# Fitting an antibody to a DUF211 protein

How does an antibody grip a surface where carboxylates crowd around small greasy patches? Burying an acid costs it water, so a binder must cover the nonpolar parts while giving the charges partners or room. That is the problem posed by our target, a DUF211 domain-containing protein.

The target: MARGIRLLVLDVLKPHQPMVTDLALGLSELEGVDGVNITLVEIDKETENVKITIMGDNLDYEEIVRTIEEFGGVVHSIDMVAAGKRIIEEEETPQDKLEEY

The starting antibody Fv: VH: EVQLQESGPSLVKPSQTLSLTCSVTGDSRRLYGWSWIRKFPGNKLEYMGYIFSYPSENYHPSLKSRISITRDTSKNQHYLQLSSVTTEDTATYYCANYALAYWGEGTLVTVSA VL: DIVLTQSPATLSVTPGDSVSLSCRASQSVDKVLHWYQQKSHESPRLLIKYADLLESGIPSRFSGSGSGTDFTLSINSVETEDFGMYFCQQVSYDPTTFGGGTKLEIK

The predicted pose of the binder on its target:
Amino acid sequence: MARGIRLLVLDVLKPHQPMVTDLALGLSELEGVDGVNITLVEIDKETENVKITIMGDNLDYEEIVRTIEEFGGVVHSIDMVAAGKRIIEEEETPQDKLEEY
Amino acid sequence: EVQLQESGPSLVKPSQTLSLTCSVTGDSRRLYGWSWIRKFPGNKLEYMGYIFSYPSENYHPSLKSRISITRDTSKNQHYLQLSSVTTEDTATYYCANYALAYWGEGTLVTVSA
Amino acid sequence: DIVLTQSPATLSVTPGDSVSLSCRASQSVDKVLHWYQQKSHESPRLLIKYADLLESGIPSRFSGSGSGTDFTLSINSVETEDFGMYFCQQVSYDPTTFGGGTKLEIK
Repeated sequence: MARGIRLLVLDVLKPHQPMVTDLALGLSELEGVDGVNITLVEIDKETENVKITIMGDNLDYEEIVRTIEEFGGVVHSIDMVAAGKRIIEEEETPQDKLEEY
Repeated sequence: EVQLQESGPSLVKPSQTLSLTCSVTGDSRRLYGWSWIRKFPGNKLEYMGYIFSYPSENYHPSLKSRISITRDTSKNQHYLQLSSVTTEDTATYYCANYALAYWGEGTLVTVSA
Repeated sequence: DIVLTQSPATLSVTPGDSVSLSCRASQSVDKVLHWYQQKSHESPRLLIKYADLLESGIPSRFSGSGSGTDFTLSINSVETEDFGMYFCQQVSYDPTTFGGGTKLEIK
């Protein structure tokens, strides 16, 4: 059973305004979004580099990018994506997955 | 397509409050922030300020004491109020989304006695 | 405030010419600089975001370059609909500011 995209971790460059709080609130209201975390990675005189983690169901990547752009940001990269019924972490082994089934 | 339209008086007397309305039509579901910009005689543009849906607003420092940007989500409108105007506030006023991708047609406001 | 100096103030060209418009910032704004076009009796139109990202729907003859303090808007083979005013905007520092503009006019 497909559940679409459930986790996105994005590397985003933004100007200092608007504040990350505005961006987090805007993203949290998107359809399918359960939660948003924005972590400041690097701050320069001109810009901020943030890591945005979005969890939910059937996340719409294009809508998320457009929303980030509406707040003045730009997505540099997708650092992580997870889709499907269960989120698989890097350290999880095939045996762990089979035992759960 | 998103469309924005400014409305309000074209003539305001000094010391009064300038009040403008921006009406947004079309598919604006992806637009969360709204801006006001003015263009003075001589083609000088000034960014006045913005508001987001979560009543988060920011204003140009030189206007901070006399500007207010507000919104009514049920009417899909946002508003500019600028108090204590002088002839130096004569300009064409534009509303736009925060990213400045969609602009209204602009409305000329003249401040004179 | 960050001052953006646009040059030349006026640029007279023949359709088909290729042109470059300059915007210089009083201090570094990284790549957080946008370009707008405004034709007579029209509202400004966003052309380029972040120095070099072409806005959707803008013809590919427009391009941007630069970072830090020196930025360029280029128009390859100017068309008659391209004549008008061009403005740069920095969004790196509050308050965000615009340049004084360059008028692109027919020779």

The structures and outcomes I describe come from computer prediction, and real binding may differ. Antibody residues are marked heavy or light and numbered sequentially along each chain; all others belong to the target. Each mutant is made from, and compared with, the incumbent, our best design so far.

## Heavy Tyr50Thr

We begin in CDR-H2, where heavy Tyr50 hydrogen-bonds to Gln17. With threonine, the modelled interaction gets much weaker. No reliable pose emerges, so I can only suggest that threonine is too short to substitute.

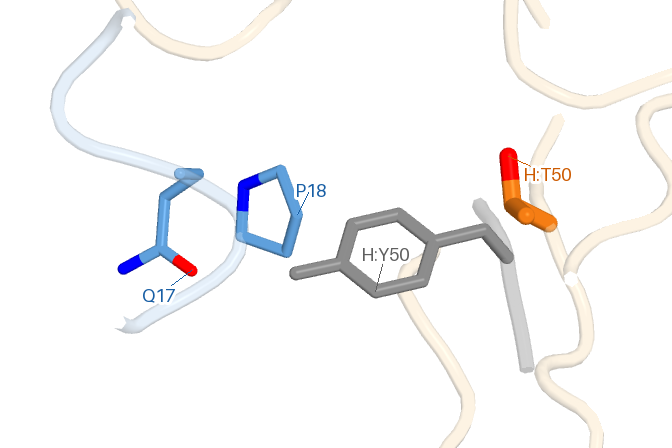
Heavy Tyr50Thr near Gln17 and Pro18, with the old side chain gray, the new one orange and target residues blue. The close-ups each come from a single predicted structure, whose polar contacts are dashed; the description keeps to bonds found in a majority of the models.

## Light Tyr93Lys

Light Tyr93, in CDR-L3, rests against Lys45 and Glu46. The lysine mutant is a poorer predicted binder. It only grazes Lys45, probably because a flexible cation covers that neighbor less well than a ring does.

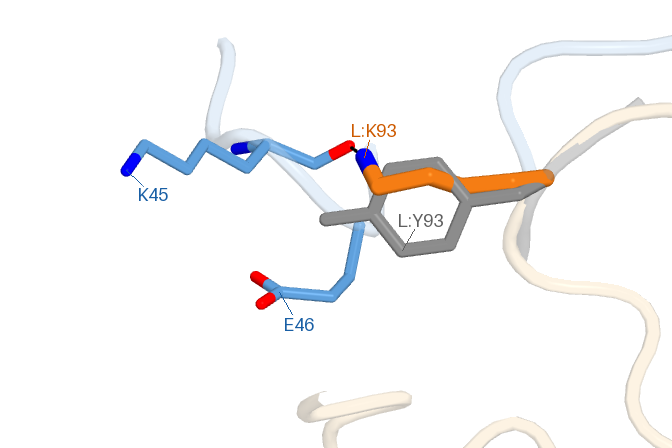
Light Tyr93Lys beside Lys45 and Glu46.

## Light Ser28Lys

In CDR-L1, light Ser28 hydrogen-bonds to Glu46. Substituting lysine gives a far poorer predicted binder. Its placement is uncertain, but a small hydroxyl may fit here where a long cation cannot.

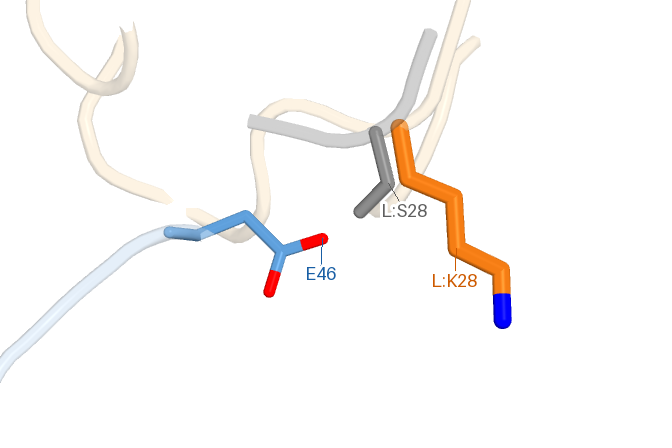
Light Ser28Lys with Glu46.

## Heavy Ser53Lys

Heavy Ser53, in CDR-H2, has no lasting target contact. With lysine, the modelled interaction gets stronger, and this mutant becomes the incumbent. Lysine forms a salt bridge with Glu29, apparently reaching an acid that serine cannot. Heavy Tyr32 also gains packing on Glu70, and heavy Tyr54 on Asp22.

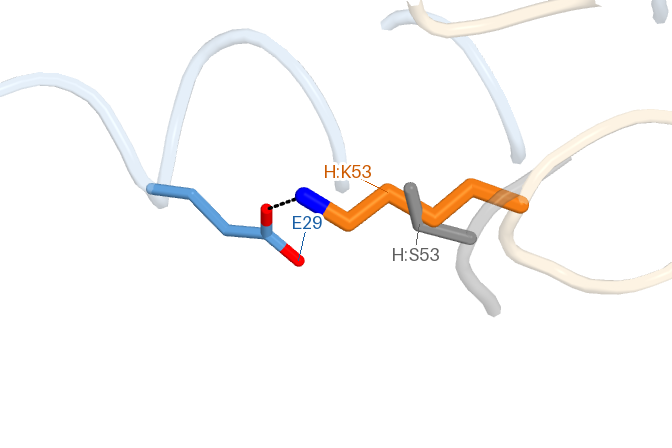
Heavy Ser53Lys with Glu29.

## Light Asp30Tyr

Light Asp30, in CDR-L1, lies against Glu46 and near the like charge of Asp44. Tyrosine makes the modelled interaction much weaker. The ring just brushes Asp44, while the hydrogen bonds from light Ser28 to Glu46 and heavy Tyr50 to Gln17 disappear. Its bulk may unsettle the fit.

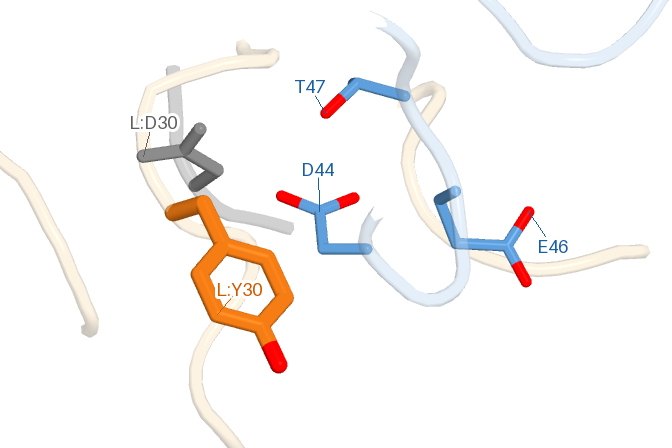
Light Asp30Tyr among Asp44, Glu46 and Thr47.

## Light Asp30Arg

Now the same aspartate, between those two acids, becomes arginine. The result is a poorer predicted binder. Arginine does pack and form a salt bridge with Asp44, but light Ser28 loses its bond to Glu46, and light Tyr93 leaves Lys45. Those losses seem to outweigh the charge pair.

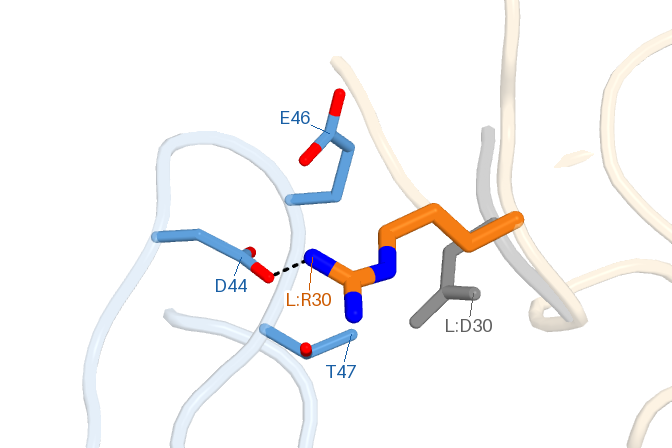
Light Asp30Arg among Asp44, Glu46 and Thr47.

## Heavy Tyr54Glu

Heavy Tyr54, in CDR-H2, covers Asp22, Leu25, Gly26, Glu29 and Phe71, hydrogen-bonding to Glu29 and the Gly26 backbone. With glutamate, the modelled interaction gets far weaker. The new residue holds no steady contact, heavy Lys53 switches from Glu29 to Asp22, and heavy Ser56 loses its bond to Asp22. Presumably these acids repel a carboxylate, which also cannot replace the ring's packing.

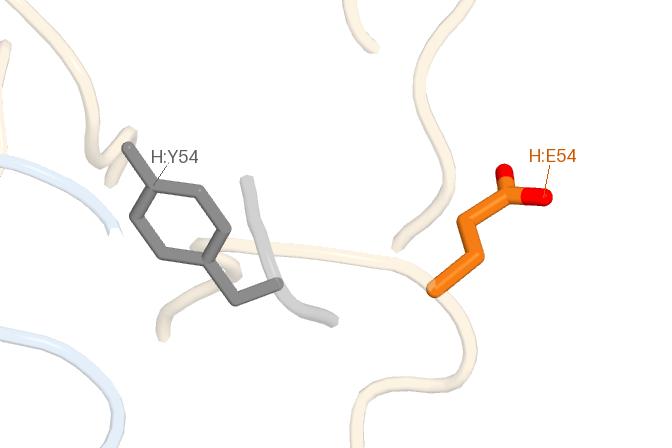
Heavy Tyr54Glu, with the old binder laid onto the new pose and no target residue close enough to draw.

## Heavy Pro55Phe

Next door, heavy Pro55 makes no consistent contact. The phenylalanine mutant is a better predicted binder and takes over as incumbent. Its ring meets Leu25 and its backbone hydrogen-bonds to Asp22, while heavy Ser56 gains packing on Pro18 and its own backbone bond to Asp22. Proline lacks an amide hydrogen, so freeing the backbone may matter, as may the ring.

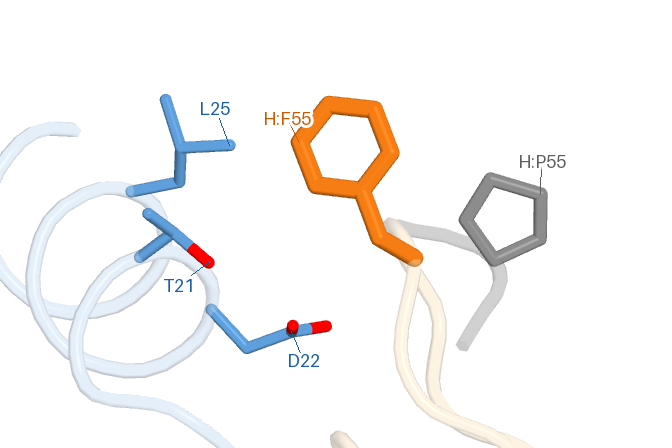
Heavy Pro55Phe near Thr21, Asp22 and Leu25.

## Light Asp30Val

Back at light Asp30, still against Glu46, we try valine. The modelled interaction gets weaker. Valine keeps that packing and light Tyr93 gains a hydrogen bond to Glu46, but light Val91 leaves Pro15. As with tyrosine and arginine, light Ser28 loses its bond to Glu46, suggesting that aspartate helps position this loop.

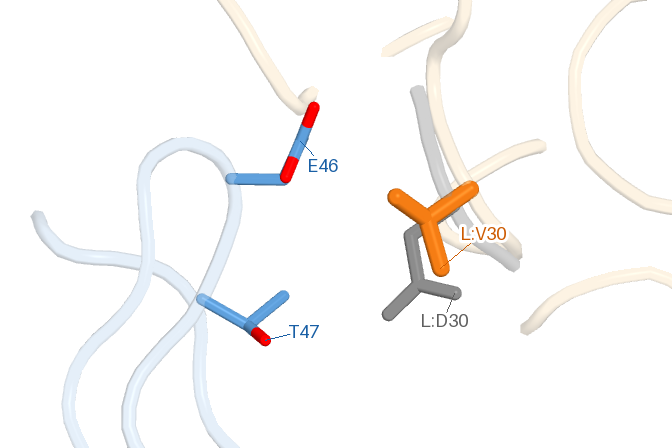
Light Asp30Val beside Glu46 and Thr47.

## Heavy Phe55Leu

Heavy Phe55 touches Leu25 and bonds to Asp22 through its backbone. With leucine, predicted binding is essentially unchanged, and phenylalanine stays. Leucine keeps the backbone bond without the Leu25 contact, so the earlier gain probably owes more to removing proline than to adding a ring.

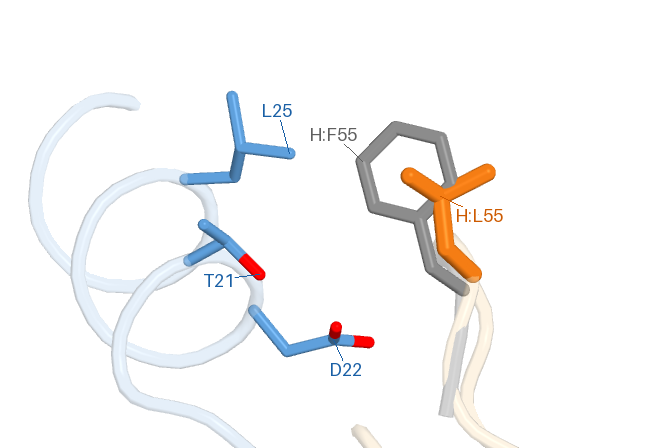
Heavy Phe55Leu near Thr21, Asp22 and Leu25.

## Heavy Lys53Pro

Heavy Lys53 pairs with Glu29. Putting proline there yields a poorer predicted binder. Proline finds no stable partner, and added CDR-H1 contacts with Glu63 and Glu70 apparently cannot make up for the salt bridge.

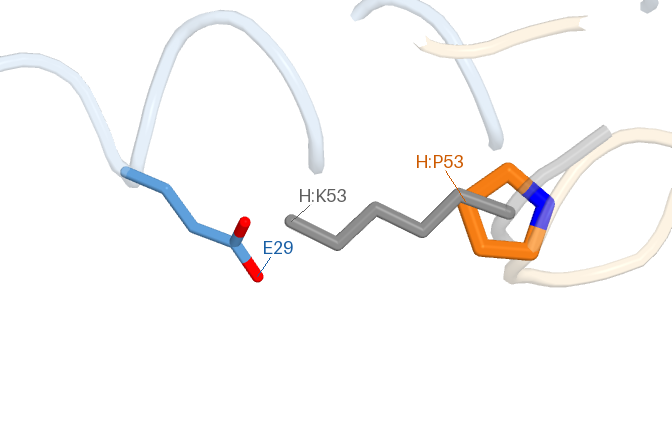
Heavy Lys53Pro with Glu29.

## Heavy Lys53His

Here histidine replaces that same partner of Glu29. The modelled interaction gets much weaker. Histidine, shorter and mostly neutral, has no steady contact. Heavy Arg30 gains a salt bridge with Glu63, but heavy Tyr32 leaves Glu70 and heavy Ser56 leaves Pro18. Losing the Glu29 pair likely hurts, though it does not explain why histidine fares worse than proline.

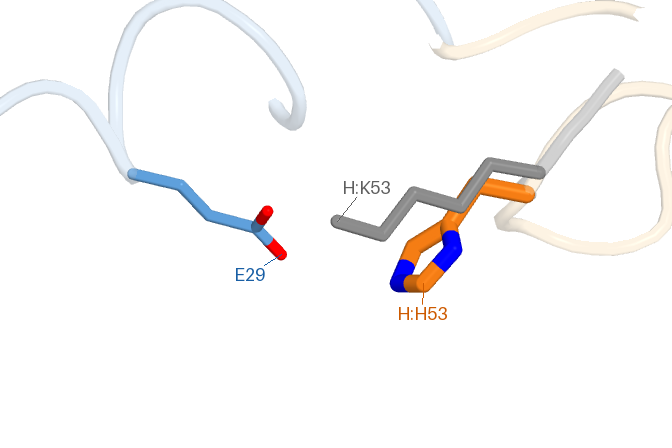
Heavy Lys53His with Glu29.

## Heavy Arg30Lys

In the incumbent's CDR-H1, heavy Arg30 sits near the like charge of Arg66. Lysine leaves the modelled interaction about the same, and we keep arginine. Lysine adds packing and a backbone hydrogen bond to Arg66, perhaps to little effect because the repulsion remains.

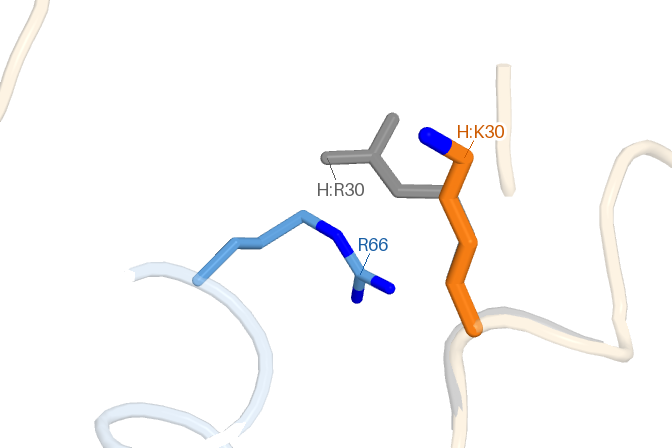
Heavy Arg30Lys with Arg66.

## Light Leu53Phe

Light Leu53, in CDR-L2, nestles against Val74. Phenylalanine makes a poorer predicted binder. The ring scarcely reaches Val74, and light Val91 loses Pro15, so shape seems to count for more than hydrophobic size.

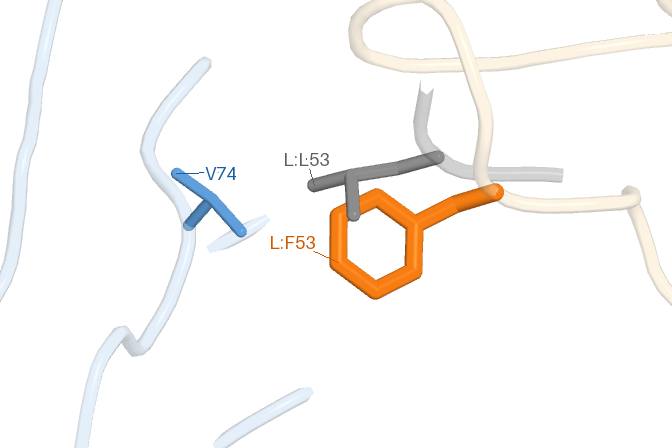
Light Leu53Phe with Val74.

## Heavy Arg30Asn

We return to heavy Arg30, facing Arg66, with neutral asparagine. Predicted binding holds level, and the incumbent stands. Asparagine skims Arg66 and Glu70, while heavy Tyr50 picks up packing on Gln17 and light Ser92 a bond to the Glu46 backbone. Since removing the charge changes so little, that repulsion is probably minor.

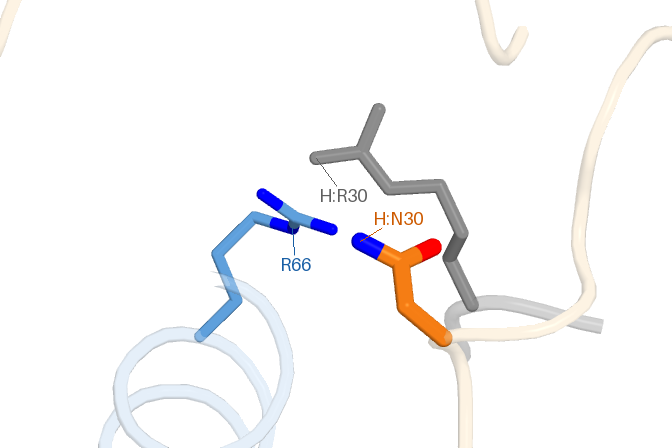
Heavy Arg30Asn with Arg66.

## Heavy Tyr32Phe

Heavy Tyr32, in CDR-H1, lies across Gly26, Thr67, Glu70 and Phe71. Phenylalanine gives a comparable predicted binder and is not carried forward. It retains all that packing except on Glu70, suggesting that the hydroxyl is dispensable.

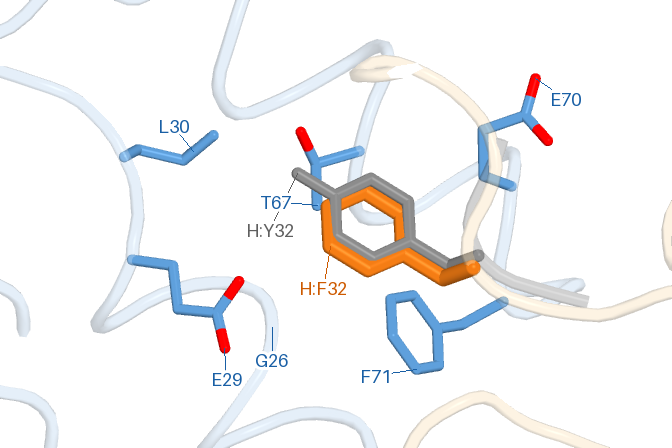
Heavy Tyr32Phe among Gly26, Glu29, Leu30, Thr67, Glu70 and Phe71.

## Light Ser92Tyr

Light Ser92, in CDR-L3, sits against Glu46. With tyrosine, the modelled interaction gets weaker. The ring touches Glu46, but light Ser28 and light Asp30 lose their contacts with it, and light Val91 leaves Pro15. The larger side chain probably crowds its neighbors away.

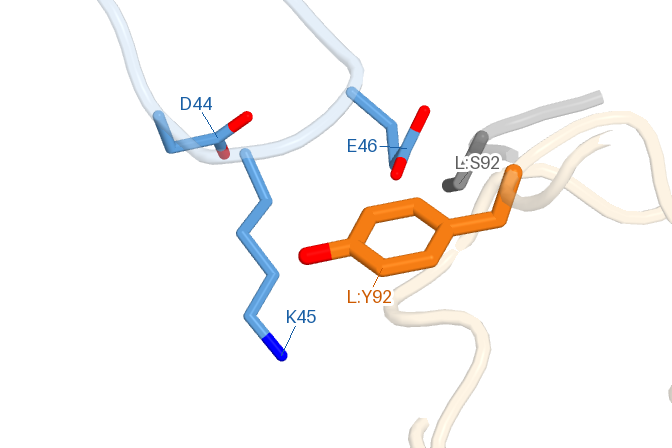
Light Ser92Tyr beside Asp44, Lys45 and Glu46.

## What this target wants

The best design carries heavy Ser53Lys and heavy Pro55Phe. It is a far better predicted binder than the starting antibody, with a confidently modelled interface.

Its sequence: VH: EVQLQESGPSLVKPSQTLSLTCSVTGDSRRLYGWSWIRKFPGNKLEYMGYIFKYFSENYHPSLKSRISITRDTSKNQHYLQLSSVTTEDTATYYCANYALAYWGEGTLVTVSA VL: DIVLTQSPATLSVTPGDSVSLSCRASQSVDKVLHWYQQKSHESPRLLIKYADLLESGIPSRFSGSGSGTDFTLSINSVETEDFGMYFCQQVSYDPTTFGGGTKLEIK

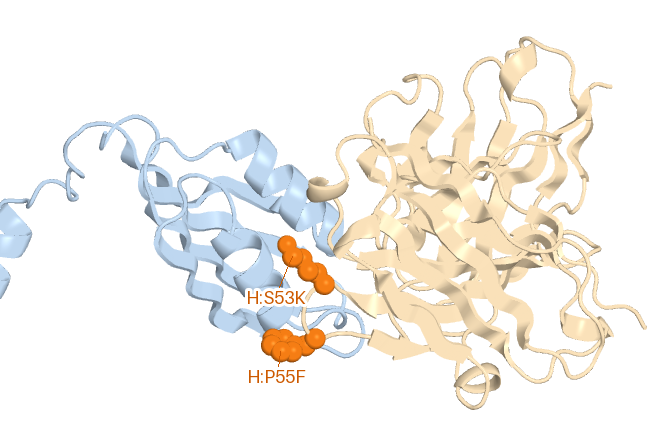
The whole final complex, with the target pale blue, the binder pale orange and the changed side chains as orange spheres.

Along the helix bearing Asp22 and Glu29, the predictions favor a long cation at heavy 53, tyrosine at heavy 54, and a backbone free to hydrogen-bond at heavy 55, where phenylalanine and leucine both serve. They also favor keeping heavy Tyr50 and a ring at heavy 32, whereas heavy 30 is tolerant.

Around Glu46, they favor the existing arrangement of light Ser28, Asp30, Ser92 and Tyr93, and against Val74 they prefer light Leu53 to a ring. Heavy Phe52 and Tyr98 cover Pro18 and Phe71, heavy Asn97 bonds to Glu70, light Lys49 pairs with Glu69, and light Tyr50 covers Leu13 and Val74, though none of these is tested by replacement.

The predictions argue against an acid at heavy 54, proline at heavy 53 or 55, histidine at heavy 53, and added bulk or positive charge around Glu46. A new salt bridge appears to pay only when the neighboring contacts survive.